This site on an MqsR family toxin from Lactobacillaceae poses a mixed chemical problem. One helix sets hydrophobic I5 and M9 beside acidic D4 and E6, with basic R13 and K50 nearby, so an antibody Fv must cover greasy surface without stranding charges. All the structures and binding effects here are computed, and none has been measured at the bench.

Target: MVNDIEIGMTLARLQTWVARDSFSVVDRQAKHAQAPNRSLIKLAVRDMLKTDFVRKDVDRDRPAEFVWIFITKYGDYYYIKFKFVTGPIKVKFISFHLARK

Starting Fv: VH: DVQLQESGPSLVKPSQTLSLTCSVTGDSVRSDLWSWIRKFPGNRLEYMGYVNYNGNTYYNPSLKSRISITRDTSKNQYYLDLNSVTTEDTATYYCANNYFVYWGQGTLVTVSA VL: DIVLTQSPATLSVTPGNSVSLSCRASQSVDIWLHWYQQKSHESPRLLIKAAEDLESGIPSRFSGSGSGTDFTLSINSVETEDFGMYFCQQLGSDPVTFGGGTKLEIK

Computed backbone of the complex, before any changes:
């Protein structure tokens, strides 16, 4: 189970590296939402709260790695799925799109 | 930046309640965790617990019903109460925040008859 | 509780040489391991967050690596102000726990 400290550490690390532009976004076509630009990502992530946490999943393709899911309000609600990666870029956003109602 | 300072008695008698205050300046809107840690003689560090931004607490099971951590956001302070102390509670007590990025200077509390 | 075992207990080094300090966890803590320096009569000073993230204001001669159970703090070209105690701390499992420390001293 994910403890409260791990959720908070994850959020803080995400916010730190996103503010430093150390992130990438998986290229995709959102069927339900307009893909966000980098400025929107930075602002929405800055305002994320620990209570926005939804769940931690195992990465299906890399079972020793984890993905993190938050739903965060920044005007509208955004579904945000990301993982930490190694290298000069520290965060990879797998999903960043408007959440369904 | 954030600064933390512990205050309270340096000497407490066995069976009494040890009460400490952590005063915080440079308050962080993003801080959601305020912790107490103690360092025993012999350099052993023990995590005691936290209170978070919505007032929820976590206490180390080793301290169970003896510990209470509270806060007063209007004074920008956090508190530790440790009941029924013994000489084994003699330690340097630290407050810390933001997942342990900032620490107070520490205050030595001696429990002695 | 997760036990963190630091080795060596004491490390003697001549300034200018490089050193590595070890922290081993009894079970996986993912990346959630912090490194601290503590000098006599001072509070702990955070050096490294989340195994490898250098804290702002910490000299770049400090670096961290590892994940899971095996973690290393490296100091490249030790300076005289680097002598003191070094602690690891895990935050991946409740309760938070600390290692017993490594003393870095002048040879």
């Amino acid at each position: 189970m994910v403890n409260d400290i791990e959720i908070g550490m994850t959020l803080a690390r995400l916010q730190t590296w996103v503010a430093r532009d150390s992130f990438s976004v998986v290229d995709r076509q959102a069927k339900h939402a307009q893909a966000p630009n980098r400025s929107l990502i930075k602002l929405a992530v800055r305002d994320m709260l620990k209570t926005d946490f939804v769940r931690k999943d195992v990465d299906r393709d890399r079972p020793a790695e984890f993905v993190w899911i938050f739903i965060t309000k920044y005007g509208d609600y955004y579904y945000i799925k990301f993982k930490f990666v190694t290298g000069p870029i520290k965060v990879k956003f797998i999903s960043f799109h408007l959440a369904r109602k | 930046d954030v600064q933390l300072q512990e205050s309270g008695p340096s000497l407490v008698k066995p069976s009494q309640t040890l009460s400490l205050t952590c005063s915080v300046t440079g308050d962080s809107v993003r801080s959601d965790l305020w912790s107490w840690i103690r360092k025993f003689p012999g350099n052993r560090l023990e995590y005691m617990g936290y209170v978070n931004y919505n007032g929820n607490t976590y206490y180390n099971p080793s301290l169970k019903s003896r510990i209470s951590i509270t806060r007063d956001t209007s004074k920008n302070q956090y508190y530790l109460d440790l009941n029924s102390v013994t000489t084994e509670d003699t330690a340097t007590y630290y407050c810390a925040n933001n997942y342990f990025v900032y620490w107070g200077q520490g205050t030595l509390v001696t429990v002695s008859a | 509780d997760i036990v963190l075992t630091q080795s060596p207990a004491t490390l003697s080094v001549t300034p200018g040489n490089s050193v590595s300090l070890s922290c081993r966890a009894s079970q996986s803590v993912d990346i959630w391991l912090h490194w601290y320096q503590q000098k006599s009569h001072e509070s702990p000073r955070l050096l490294i967050k989340a195994a490898e993230d250098l804290e702002s204001g910490i000299p770049s001669r400090f670096s961290g690596s590892g994940s899971g159970t095996d973690f290393t703090l490296s100091i490249n070209s030790v300076e005289t102000e680097d002598f003191g105690m070094y602690f690891c701390q895990q935050l991946g499992s409740d309760p938070v726990t600390f290692g017993g420390g490594t003393k870095l001293e002048i040879k």

H: and L: mark the binder's heavy and light chains, and unprefixed residues belong to the target. Numbering is sequential along each chain. Each variant is built on the incumbent, the best design so far.

## Variant 1

L:I31->Y, L:W32->F and L:E52->Q alter the light chain's contacts around R13. The isoleucine lies against it, the glutamate pairs with it and K90, and the tryptophan covers M9 through F84 while hydrogen-bonding E6. Predicted binding is greatly weakened. No reliable complex emerges, though lost charge pairing may contribute.

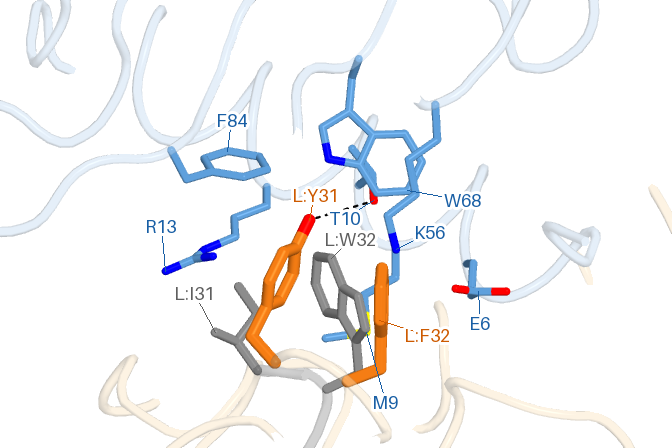
L:W32->F and L:I31->Y near E6, R13 and F84, with old side chains gray, new ones orange and target residues blue. Each close-up shows one of several predicted models, with close polar atoms joined by dashes; the discussion ignores those that don't recur across predictions.

## Variant 2

H:Y99 rests on G8, M9 and A12, L:S93 grazes N3, and L:D94 hydrogen-bonds it. Swap in H:Y99->P, L:S93->G and L:D94->E, and the Fv is predicted to be a much weaker binder. Its placement is uncertain, but proline could plausibly leave the helix uncovered.

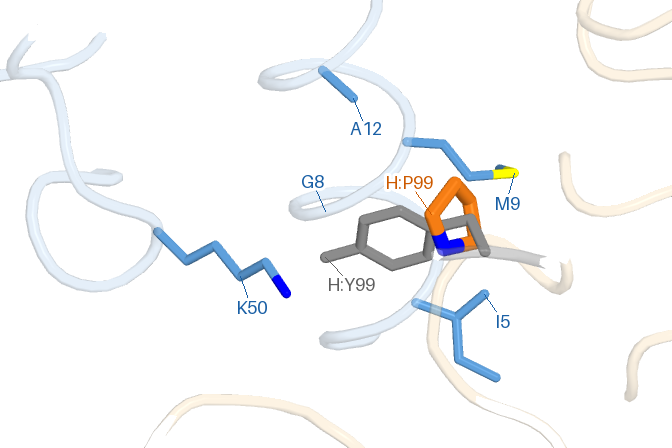
H:Y99->P beside G8, M9 and A12.

## Variant 3

H:Y53->I, L:D53->E and L:V96->L replace a contact with T51, a partner of R13 and W17, and a glancing contact with I5. The binder bearing them is predicted to underperform the incumbent badly. Without a dependable model, the cause stays open.

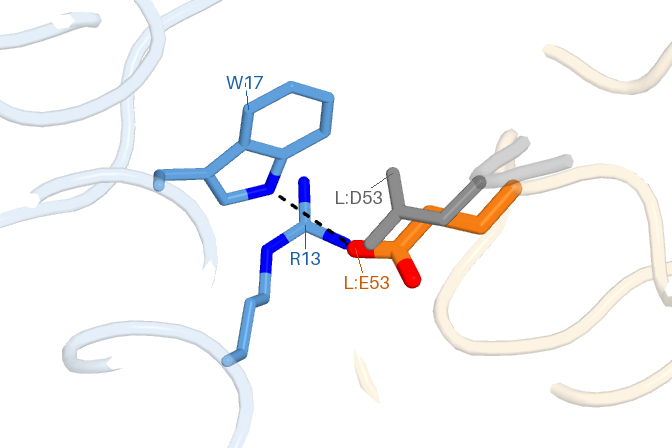
L:D53->E beside R13 and W17.

## Variant 4

H:D32->N, H:L33->F and H:Y53->E change a salt bridge to K50 and the packing against I5 and T51. Affinity is estimated to be higher than the incumbent's, and all three carry forward.

H:N32 makes no persistent contact, but H:E53 takes over the K50 salt bridge, despite sitting near acidic D4. H:F33 spans D4, I5 and K50. Broader coverage with the charge pairing preserved probably explains the gain.

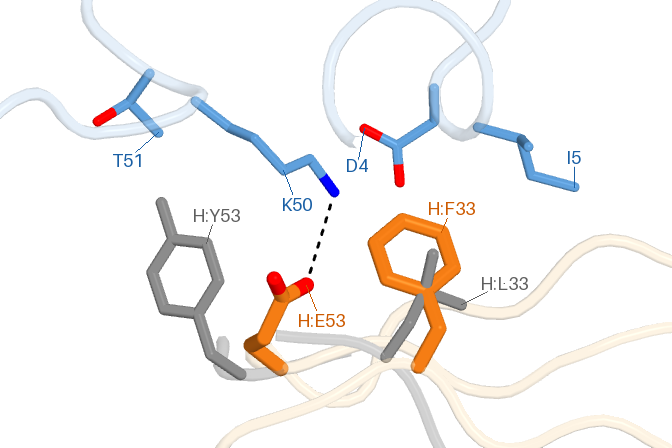
H:L33->F and H:Y53->E among D4, I5, K50 and T51.

## Variant 5

H:F33->Y adds a hydroxyl to that new ring, L:W32->Q shrinks the side chain covering E6, M9 and F84, and L:V96->Y enlarges one that only brushes I5. The predicted interaction benefits greatly, and this becomes the incumbent.

H:Y33 hydrogen-bonds K50 and both the side chain and backbone of D4. L:Y96 lies against I5 and bonds to N3 and E6, while L:Q32 keeps an E6 bond and meets F66. Elsewhere, H:Y50 gains bonds to the D4 and I5 backbone, and L:D30 loses both its awkward proximity to E6 and a K56 salt bridge. Tyrosine seems suited to this helix end, covering hydrophobic surface while satisfying polar groups, although no substitution can claim the gain alone.

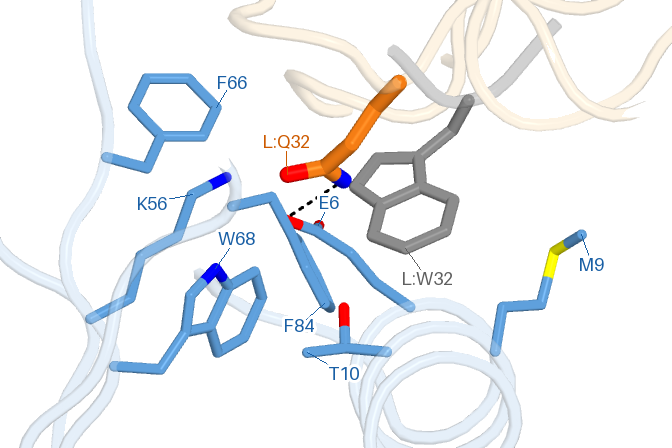
L:W32->Q near E6, M9, F66 and F84.

## Variant 6

H:Y50->L, H:F100->L and L:D94->N affect those backbone bonds, a ring against I5 and a bond to N3. The predicted call is much weaker binding. The complex is poorly defined, but leucine's side chain cannot hydrogen-bond, a likely cost at H:50.

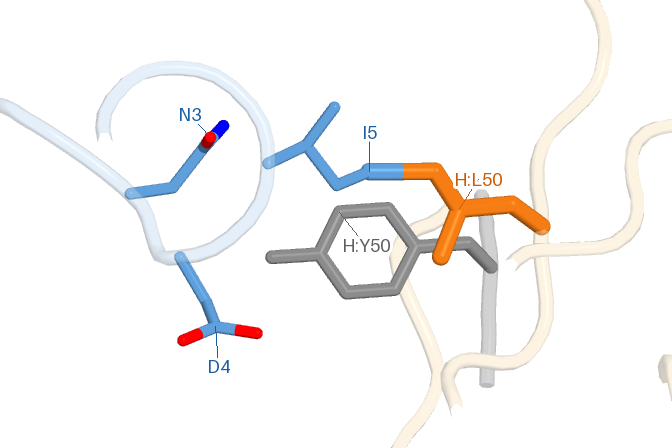
H:Y50->L beside N3, D4 and I5.

## Variant 7

H:Y58 and L:D94 contact N3, and the L:G92 backbone bonds to K56. With H:Y58->V, L:G92->F and L:D94->V, the expected result is a far weaker binder. No convincing arrangement is found; crowding at the former glycine and loss of an N3 partner are both possible reasons.

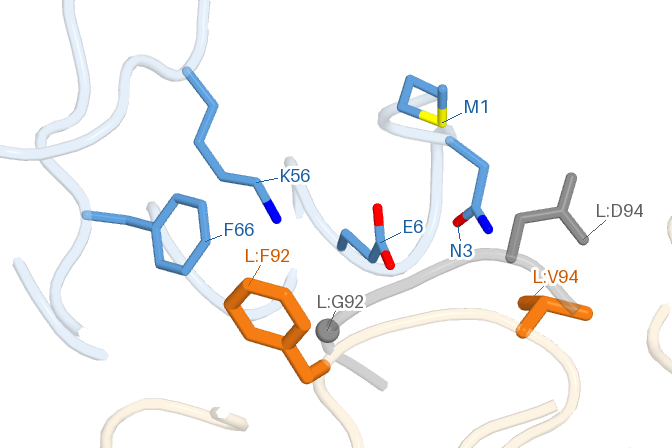
L:G92->F and L:D94->V near N3, E6 and K56.

## Variant 8

L:D30->S shortens a residue against E65 and F66, while L:Q32->W and L:Y96->V return two E6 partners to their starting identities. This binder is predicted to fall far behind the incumbent.

Tryptophan recovers its broad footprint, but serine scarcely reaches F66 and valine offers nothing to N3 or E6. H:Y50 also loses its backbone bonds, although H:Y33 is still present. The light chain apparently helps seat the heavy chain.

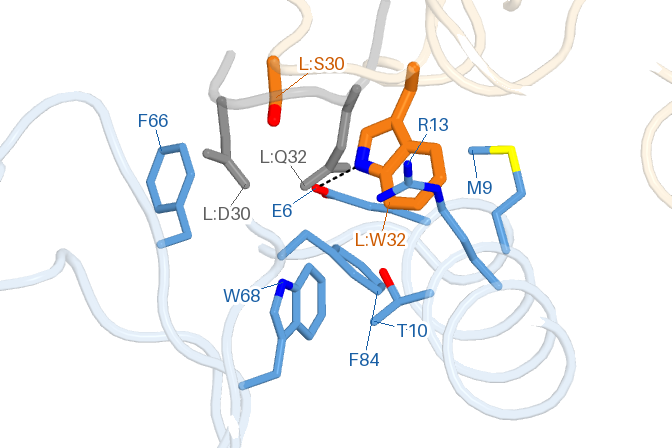
L:Q32->W and L:D30->S near E6, M9, F66 and F84.

## Variant 9

H:Y50->W, H:Y99->D and L:I31->T change the D4 and I5 backbone partner, the cover over I5, G8 and M9, and a contact with R13 and F84. Estimated affinity is far below the incumbent's. The geometry is unresolved, though aspartate would seem a poor match for that nonpolar helix face.

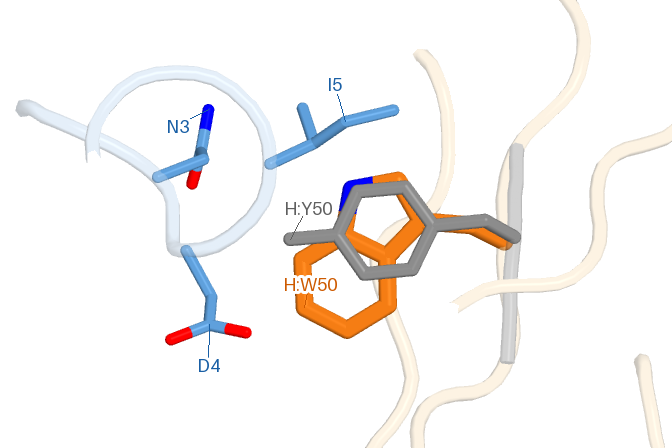
H:Y50->W near N3, D4 and I5, with the variant laid onto the incumbent's pose.

## Variant 10

H:F100->I, L:I31->L and L:L91->V reshape hydrophobic contacts with I5, with R13 and F84, and with M9, respectively. The modelled interaction suffers severely.

H:I100 has no lasting contact, L:L31 leaves R13 for F84, V85 and T86, and L:V91 still meets M9. The L:D94 bond to N3 disappears too. Shape evidently matters here as well as hydrophobicity.

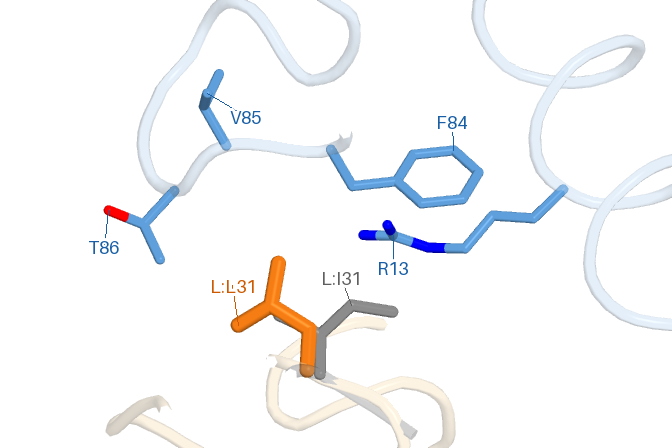
L:I31->L among R13, F84, V85 and T86.

## Variant 11

H:E53->Y, H:Y99->P and L:Y96->F alter the K50 salt bridge, the helix cover and the bonds to N3 and E6. Binding is predicted to weaken.

H:Y53 hydrogen-bonds K50, and proline only skims M9. L:F96 keeps the packing but loses the hydrogen bonds, and the backbone bonds from H:Y33 and H:Y50 vanish. The echo of variant 8 suggests that the L:Y96 hydroxyl supports this network, though it is not tested alone.

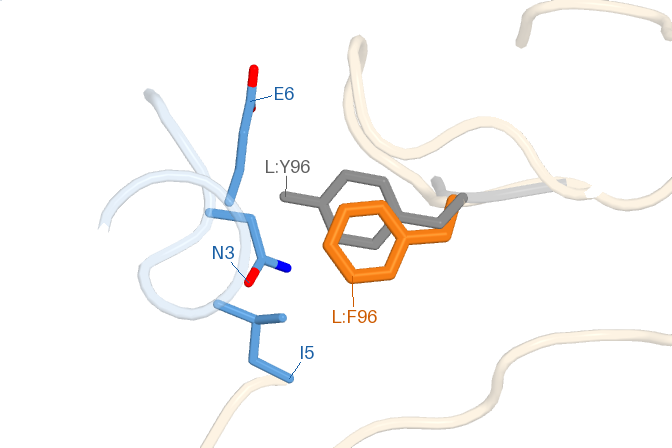
L:Y96->F beside N3, I5 and E6.

## Variant 12

H:E53 pairs with K50, while L:Q32 and L:Y96 both bond to E6. Introduce H:E53->P, L:Q32->P and L:Y96->L, and a much weaker binder is predicted. No trustworthy structure results; presumably lost polar contacts matter, and the prolines may distort the loops.

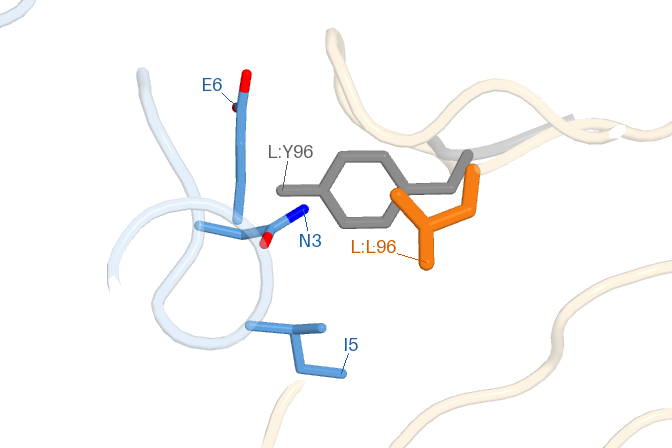
L:Y96->L beside N3, I5 and E6.

## Variant 13

H:Y99->F removes the hydroxyl from the helix cover, L:Q32->Y replaces a partner of E6 and F66, and L:E55->V changes a residue with no regular target contact. This binder is predicted to perform about like the incumbent, which stays.

H:F99 keeps the same packing, suggesting that the ring is what counts. L:Y32 gives up E6 but bonds to T10 and W68 and lies against F66, W68 and F84. These gains may offset the losses, which include H:F100's contact with I5.

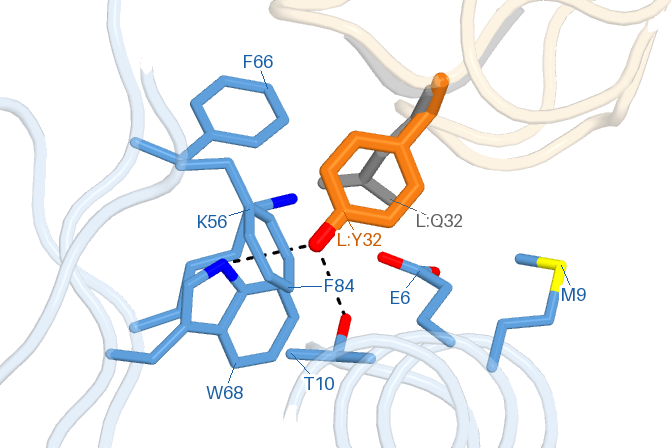
L:Q32->Y near E6, T10, F66, W68 and F84.

## Variant 14

H:F100->N, L:S28->L and L:D30->F change contacts with I5, with the A64 backbone, and with E65 and F66. Computed affinity is much lower than the incumbent's. The binder finds no clear position, perhaps because polarity is added by I5 and removed by the A64 loop.

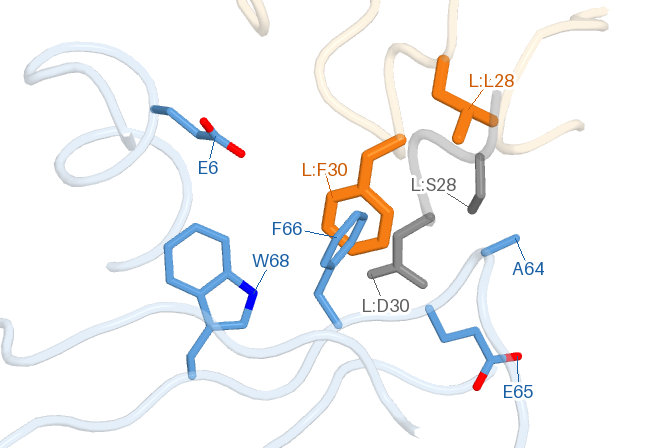
L:D30->F and L:S28->L near A64, E65 and F66.

## Variant 15

H:Y58->N, H:Y99->W and L:L91->Y replace residues against N3, the I5 to M9 face, and M9 itself. The predicted interaction suffers.

Asparagine hardly reaches N3, while L:Y91 stays on M9. H:W99 trades I5 for A12, H:F100 moves from I5 to M9, and H:Y50 loses its I5 backbone bond. The larger rings may be nudging the binder off I5.

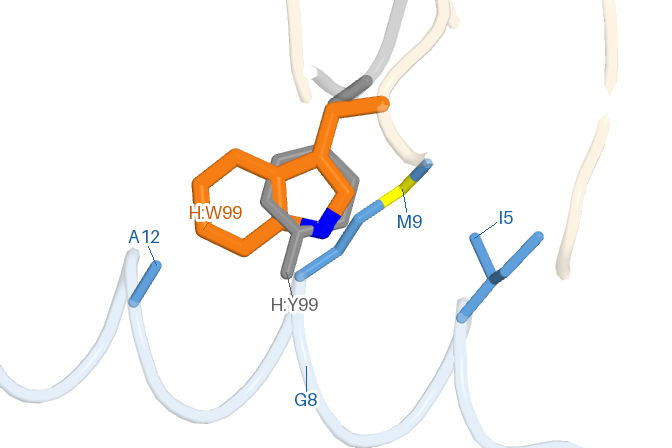
H:Y99->W along I5, G8, M9 and A12.

## Variant 16

H:Y50->W, L:V29->F and L:I31->K alter the backbone bonds to D4 and I5, a faint F66 contact, and packing against R13 and F84. The prediction is for greatly weakened binding. The pose is again uncertain, but tryptophan lacks the hydroxyl and lysine may repel R13.

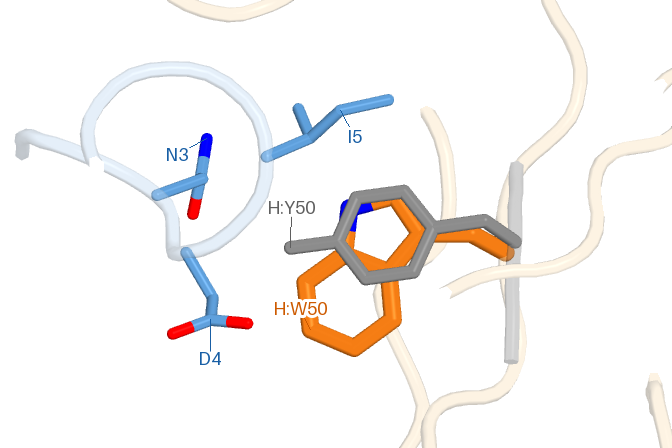
H:Y50->W near N3, D4 and I5, with the variant superposed on the incumbent's pose.

## What the target wants

Variant 5 is the best design overall, with a confidently modelled interface and far better predicted binding than the start. It carries H:D32->N, H:L33->Y, H:Y53->E, L:W32->Q and L:V96->Y.

Final Fv: VH: DVQLQESGPSLVKPSQTLSLTCSVTGDSVRSNYWSWIRKFPGNRLEYMGYVNENGNTYYNPSLKSRISITRDTSKNQYYLDLNSVTTEDTATYYCANNYFVYWGQGTLVTVSA VL: DIVLTQSPATLSVTPGNSVSLSCRASQSVDIQLHWYQQKSHESPRLLIKAAEDLESGIPSRFSGSGSGTDFTLSINSVETEDFGMYFCQQLGSDPYTFGGGTKLEIK

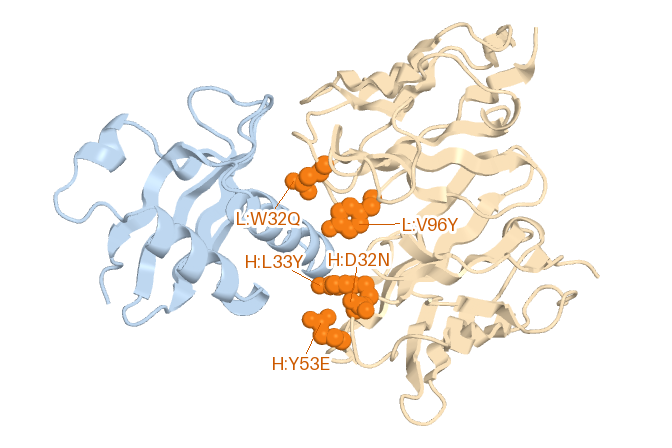
The final complex, with the target pale blue, the binder pale orange and side chains that differ from the start as orange spheres.

The predictions favor tyrosines at H:33, H:50 and L:96, covering I5 and hydrogen-bonding the stretch from N3 to E6. They favor tyrosine or phenylalanine at H:99 over G8 and M9, supported by H:F100 on I5, L:L91 on M9 and L:I31 by F84. L:32 accepts glutamine or tyrosine. Acidic side chains at H:53, L:52 and L:53 suit the basic rim of K50, R13 and K90, while L:D94 serves N3.

Because substitutions came in groups, the cautions are inferences. The predictions argue against removing hydroxyls at the helix end, putting proline in the contact loops, adding bulk over M9, or assuming that one hydrophobic side chain can stand in for another.